# Reviewing a minibinder against a UspA domain-containing protein

The surface this 63-residue minibinder covers lies toward the C-terminal end of its target, a UspA domain-containing protein, and takes in a strand with nearby helices and loops. Every structure and binding effect described here is a computational prediction, not a measurement.

Target sequence: MLHILVPVDGSDNANRAVLHARQLAQGARDARIHLLNIQTPPQGRAGLSRLVTQDMIDEYYVREGQEAADDARKLLDVTGTDYTSHVEFGNPAVEITHYAQQHQCARIVMGTRGHGALAGMLIGSVANQVVQLADVPVTLVR

Starting binder: MELIFEKDGILIVKAGEFYFLINIALDGDDWTVVRLPTEKAAFDRFKIVSAEKQAERERLAAQ

Modelled complex:
């Protein structure tokens, strides 16, 4: 089975990456797309009421992450593409590369946006870090 | 960063301790990057990616 990791954040760039991964999956005999959103909550509780529990904070960010994947799920549902969807907490590049290793993803497909450069291509800081950390191919979709 | 090799829209670049193979898609829109530990690994990967790229070119021409 071909496992393809697609980090998503609700942006148009992420959705284009999902469409690219959908095409790759259609060309494969047996494939699964892993949609992954990474939430990076502020550390500590500075400025929060003591009535706000950690569980309430976690639930808020899980919901945010699920909403960030809404459009991606719809795009995959239209074609009946096999997928799973997850929300993780942490540093985006570290969590993306860790997920890819843990689930034996053969490829990472992600959108690019930002001011970093690789061979003259402008890429976001997360994409640049993933390219440098990952031991699998990374497809950067504009 | 140092360009080691370039052919058929595929680049091998050395940066720090690693080699990066960069494949520019036939339509020019998407880039695929893989990090490799040695120059030999990068050229071995080039042979595979180059063959895949030629096969894709042939499939598109048959449509």

Each variant is made from the best design so far and compared with it. Mutations are always in the binder, and target residues are labelled as such.

## The binder's sheet, helix and N-terminus

The starting design has no reliable placement on the target, so its residues have no contacts to describe. F20Y/R45T adds a hydroxyl on its third strand and removes a positive charge from its helix. The predicted outcome is a less stable complex. The placement remains uncertain, and the starting design is kept.

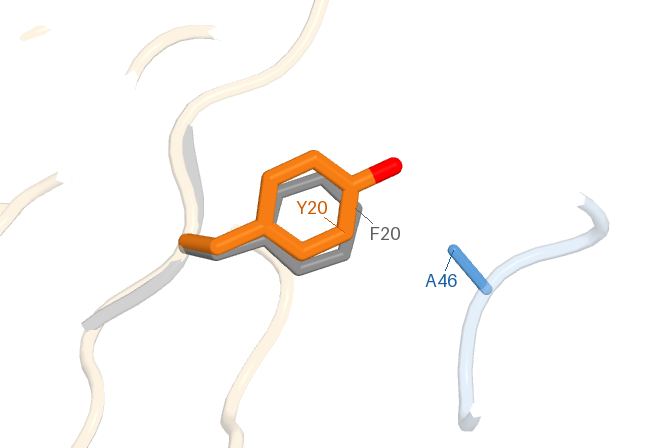
F20Y near target A46, with the old binder laid onto the new pose, the old side chain gray, the new one orange and the target blue. Throughout, dashed lines are the polar contacts of just the one model drawn; the text goes by what most predictions agree on, which may be fewer bonds.

W31Y/R35I puts a smaller aromatic and a branched hydrophobic residue on the fourth strand. If these mutations were made, binding would probably be compromised. No dependable pose emerges to explain why.

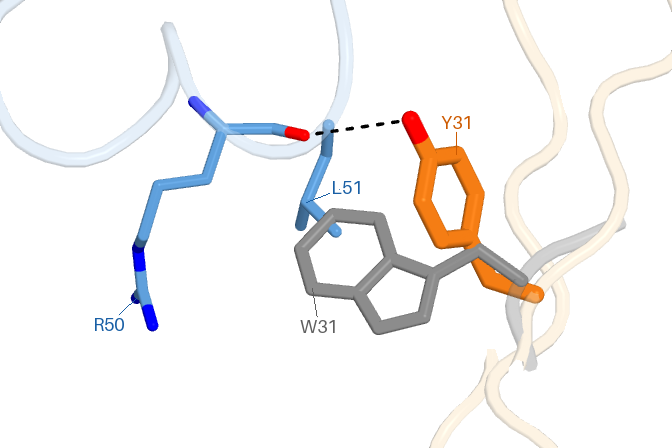
W31Y near target R50 and L51, with the old binder laid onto the new pose.

R35L/R45K replaces a fourth-strand arginine with leucine and a helix arginine with lysine. Here the modelled effect is lower affinity. The binder still has no settled position.

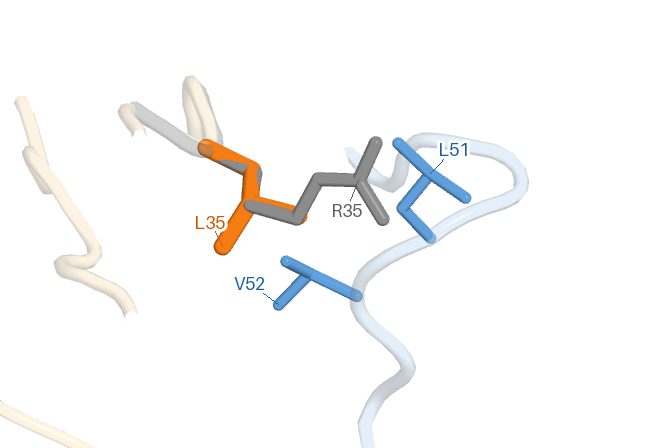
R35L near target L51 and V52, with the old binder overlaid on the new pose.

W31V/R35F removes one aromatic side chain from the fourth strand and adds another further along. Should the binder carry both, its affinity is expected to fall. Its contacts are again too uncertain to interpret.

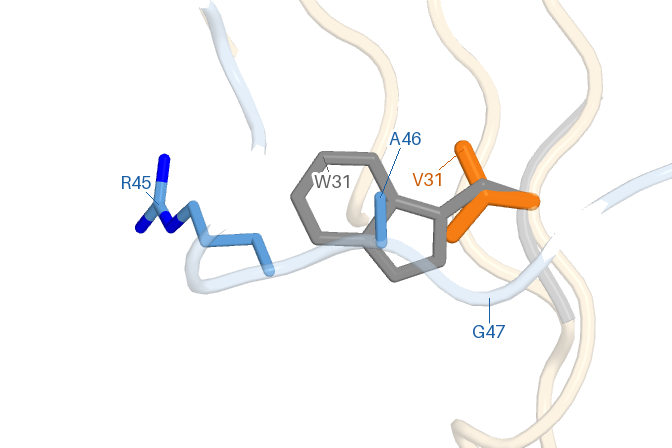
W31V near target R45, A46 and G47, with the old binder overlaid on the new pose.

T32Y exchanges a small polar side chain on the same strand for a large ring. This variant is predicted to engage the target less strongly than the starting design, with no trustworthy geometry to suggest a cause.

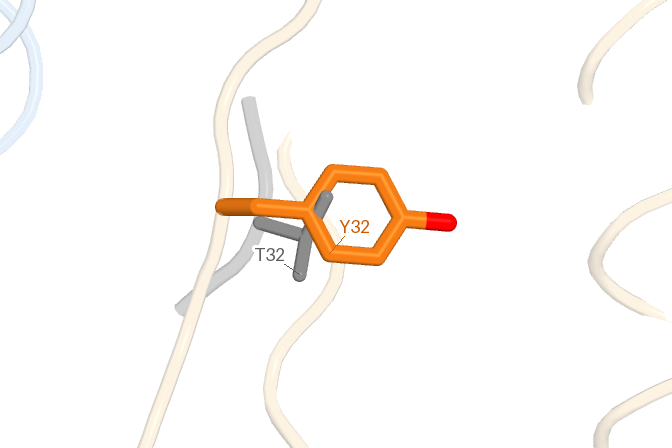
T32Y, with the old binder laid onto the new pose and no target residue close enough to draw.

M1L/R45K makes conservative swaps at the N-terminus and in the helix. With this pair, predicted binding suffers. The pose is unresolved, and the starting sequence remains the best design so far.

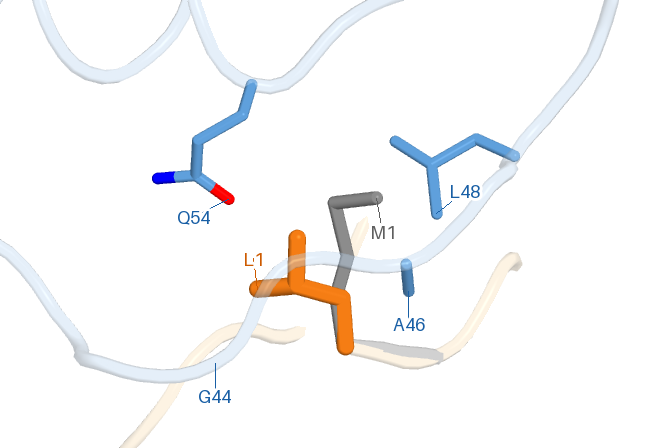
M1L near target G44, A46, L48 and Q54, with the old binder overlaid on the new pose.

## Along the target's last strand

D29E/V34Y lengthens an acidic loop residue and puts an aromatic on the fourth strand, where neither old residue has an assignable contact. The computed outcome is a more stable complex, and both mutations are carried forward. The binder now has a defined pose: E29 makes a backbone-to-backbone hydrogen bond with target R142, and Y34 rests against target P137. Aromatic rings pack well on proline, which may help seat the strand, but neither mutation is tested alone.

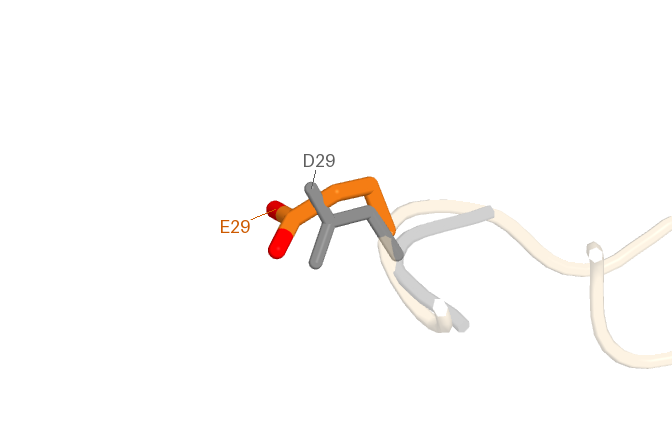
D29E, with no target residue close enough to draw.

D30S shortens and neutralizes a residue that lies against target T139 and V141. If it were made, binding would probably be greatly improved, so it joins the best design so far. S30 keeps only the contact with target V141, but its neighbours gain: the backbone of binder G28 hydrogen-bonds to target R142, binder E29 packs against that arginine, and binder W31 reaches target T112. A carboxylate is costly to shield from water beside a valine, so serine plausibly lets this stretch settle more closely.

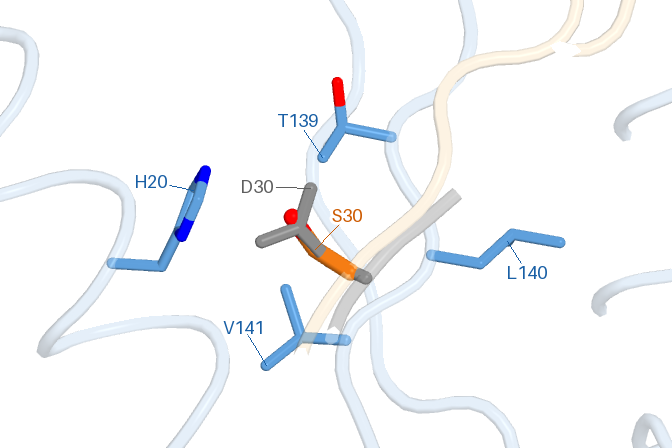
D30S with target H20, T139, L140 and V141.

Y34F/R35H removes the hydroxyl from the ring on target P137 and replaces an arginine that both touches target Q132 and hydrogen-bonds to its backbone. The pair sharply lowers predicted affinity and is dropped. F34 and H35 keep those packing partners, but the hydrogen bond disappears, as does the packing of binder E29 on target R142. Histidine may be too short to reach the backbone carbonyl, though the missing hydroxyl could also matter.

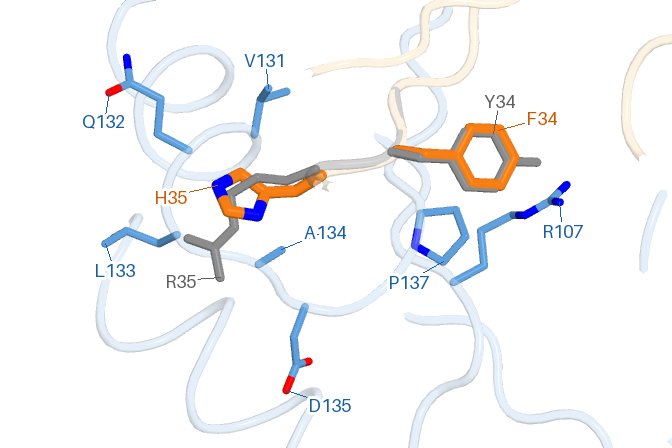
Y34F/R35H with target residues including Q132, D135 and P137.

## Facing target M121 and V131

W31V/V33I alters two residues whose backbones pair with target L140 and V138, respectively. Binder W31 touches target T112, M121, L140 and R142, while binder V33 touches target L118 and V131. Should the binder carry both mutations, its affinity is expected to rise, and this becomes the best design so far.

Both backbone pairings survive, but the packing narrows to V31 on target M121 and I33 on target V131, and binder F20 loses touch with target Q132. The contacts therefore do not explain the gain. One possibility is that these β-branched side chains, which favor strand geometry, fit together better here.

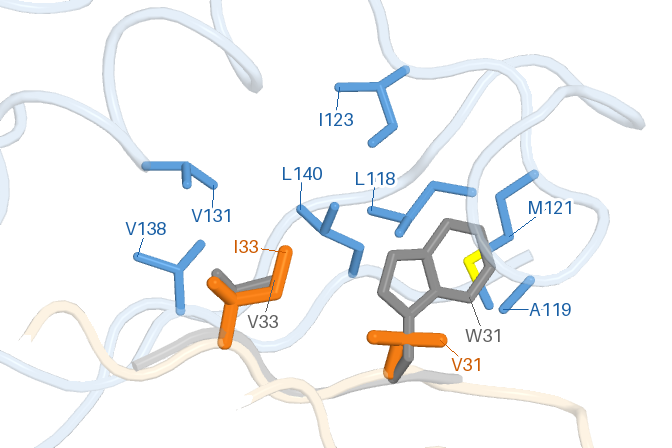
W31V/V33I with target residues including M121, V131, V138 and L140.

V31A/I33Y trims the valine on target M121 and enlarges the isoleucine on target V131. The variant is modelled to engage the target less strongly than the best design so far. The backbone pairing holds, Y33 adds target L140 and binder F20 regains target Q132, but A31 no longer reaches target M121. Losing that contact, or β-branching at both positions, may outweigh the additions.

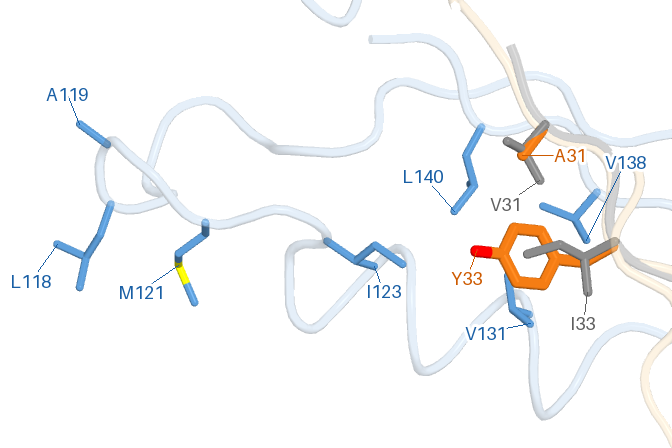
V31A/I33Y with target residues including M121, V131 and L140.

## The paired strand and its flanks

T32Y now replaces a threonine that hydrogen-bonds to target T139. The predicted outcome is a much less stable complex. The binder loses its defined placement, perhaps because tyrosine cannot reproduce that short polar contact and crowds the paired strands.

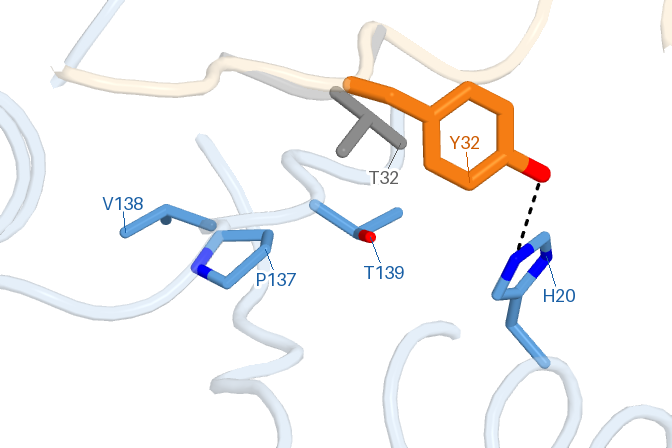
T32Y with target H20, P137, V138 and T139.

F20I/E29Q removes the ring that lies on target V131 and neutralizes the glutamate beside target R142. If these mutations were made, binding would probably be severely compromised. I20 finds no consistent partner, and Q29 keeps the backbone bond to target R142 but stops packing against it, although binder I33 gains target L140. Lost hydrophobic cover and lost charge attraction are both plausible causes.

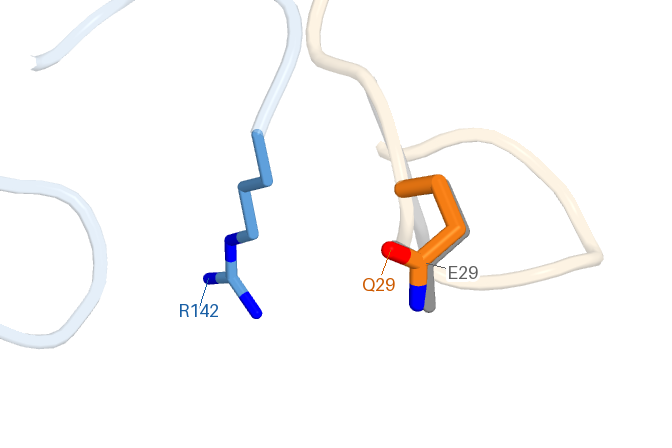
E29Q with target R142.

F20N/Y34D puts small polar residues in place of the aromatics on target V131 and P137. What this does in the prediction is lower affinity steeply. No reliable pose remains. An amide and a carboxylate are probably poor partners for these nonpolar side chains, though their separate costs are unknown.

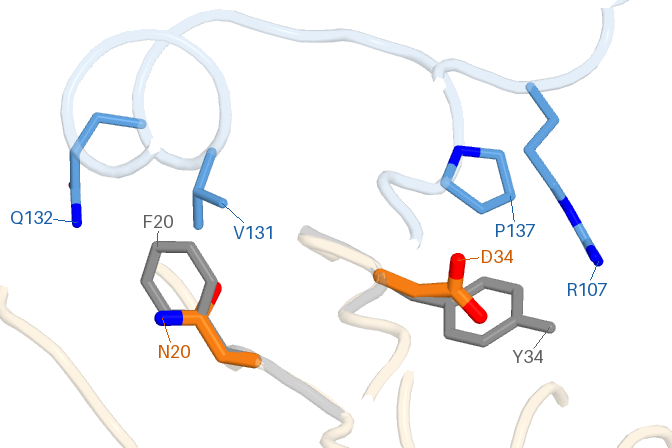
F20N/Y34D laid onto the earlier design's pose, with target R107, V131, Q132 and P137.

E29Q/T32W changes the glutamate against target R142 and the threonine bonded to target T139. Should the binder carry this pair, its affinity is expected to fall a long way. It can no longer be placed with confidence. The resemblance to T32Y suggests that bulk at position 32 is a problem, but E29Q may contribute.

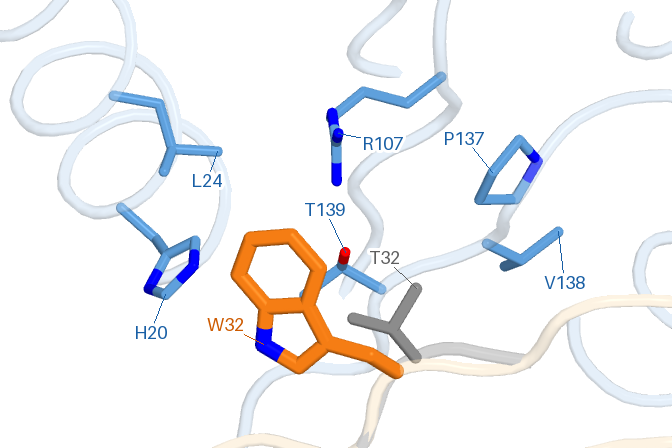
T32W with target residues including H20, L24, R107 and T139.

## The target's helix and loop beside the strand

F20L/V31F takes away the ring on target V131 and introduces one in place of the valine on target M121. This variant is predicted to bind less strongly than the best design so far. F31 keeps its backbone bond and spreads over target M121, I123 and L140, while L20 only grazes target V131. The wider packing may fail to repay the loss at position 20, or a ring may itself suit position 31 less well.

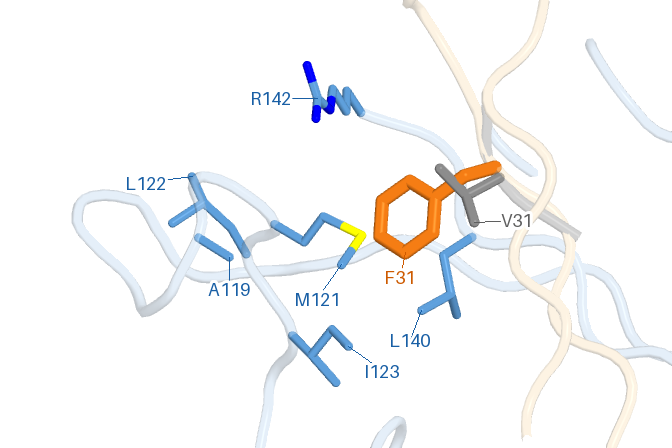
V31F with target residues including M121, I123 and L140.

R35W on its own replaces the arginine that hydrogen-bonds to the backbone of target Q132. Here computed binding suffers badly. W35 merely brushes target A134, and a new contact between binder I33 and target L140 does not compensate. Together with the histidine variant, this suggests that arginine's reach and hydrogen bonding are what the site rewards.

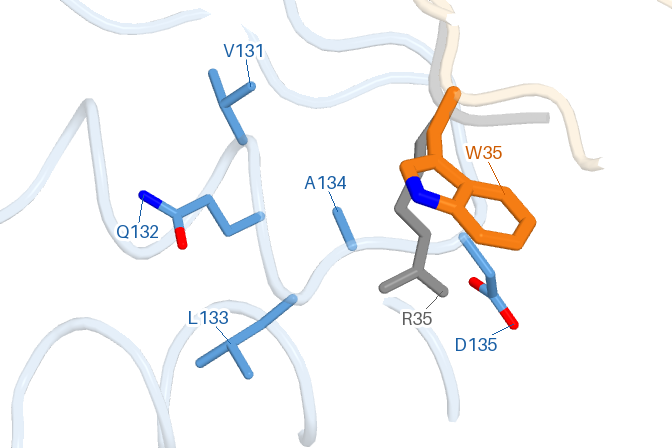
R35W with target V131, Q132, L133, A134 and D135.

V31L/I33M lengthens the side chains on target M121 and V131. The modelled outcome is a strongly destabilized complex. Both contacts and both backbone pairings persist, and L31 even adds target L118 and L140, so the contacts offer no explanation. Giving up β-branching at both positions may leave the strand less well organized.

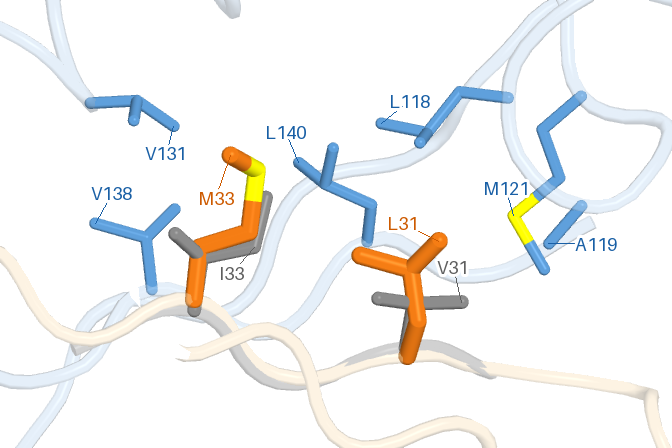
V31L/I33M with target residues including L118, M121, V131 and L140.

## The interface as a whole

The best design overall carries D29E/D30S/W31V/V33I/V34Y. It is predicted to bind far better than the starting design, with a confidently modelled interface.

Final binder: MELIFEKDGILIVKAGEFYFLINIALDGESVTIYRLPTEKAAFDRFKIVSAEKQAERERLAAQ

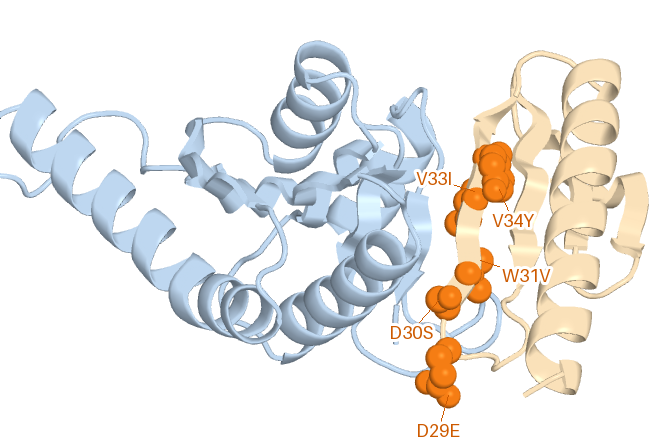
The final complex, with the target pale blue, the binder pale orange and the side chains that differ from the start as orange spheres.

The predictions favor a binder that pairs along the target's last strand, with backbone hydrogen bonds from binder positions 29, 31 and 33 to target R142, L140 and V138. They favor compact, β-branched hydrophobic side chains at 31 and 33, valine against target M121 and isoleucine against target V131. On the neighbouring strand, binder F20 also covers target V131, while binder I22 and I24, neither of them varied, lie on target L118 and A119.

Around that core, the preferred binder has glutamate at 29 beside target R142, a small neutral serine at 30 on target V141, and threonine at 32 bonded to target T139. It continues with tyrosine at 34 on target P137 and arginine at 35 reaching the backbone of target Q132.

Single mutations argue most clearly against aspartate at 30, tyrosine at 32 and tryptophan at 35. Paired mutations suggest also avoiding the loss of the rings at 20 and 34, the charge at 29 or the branching at 31 and 33. At those last two positions, a larger side chain that touches more of the target is no assurance of better predicted binding.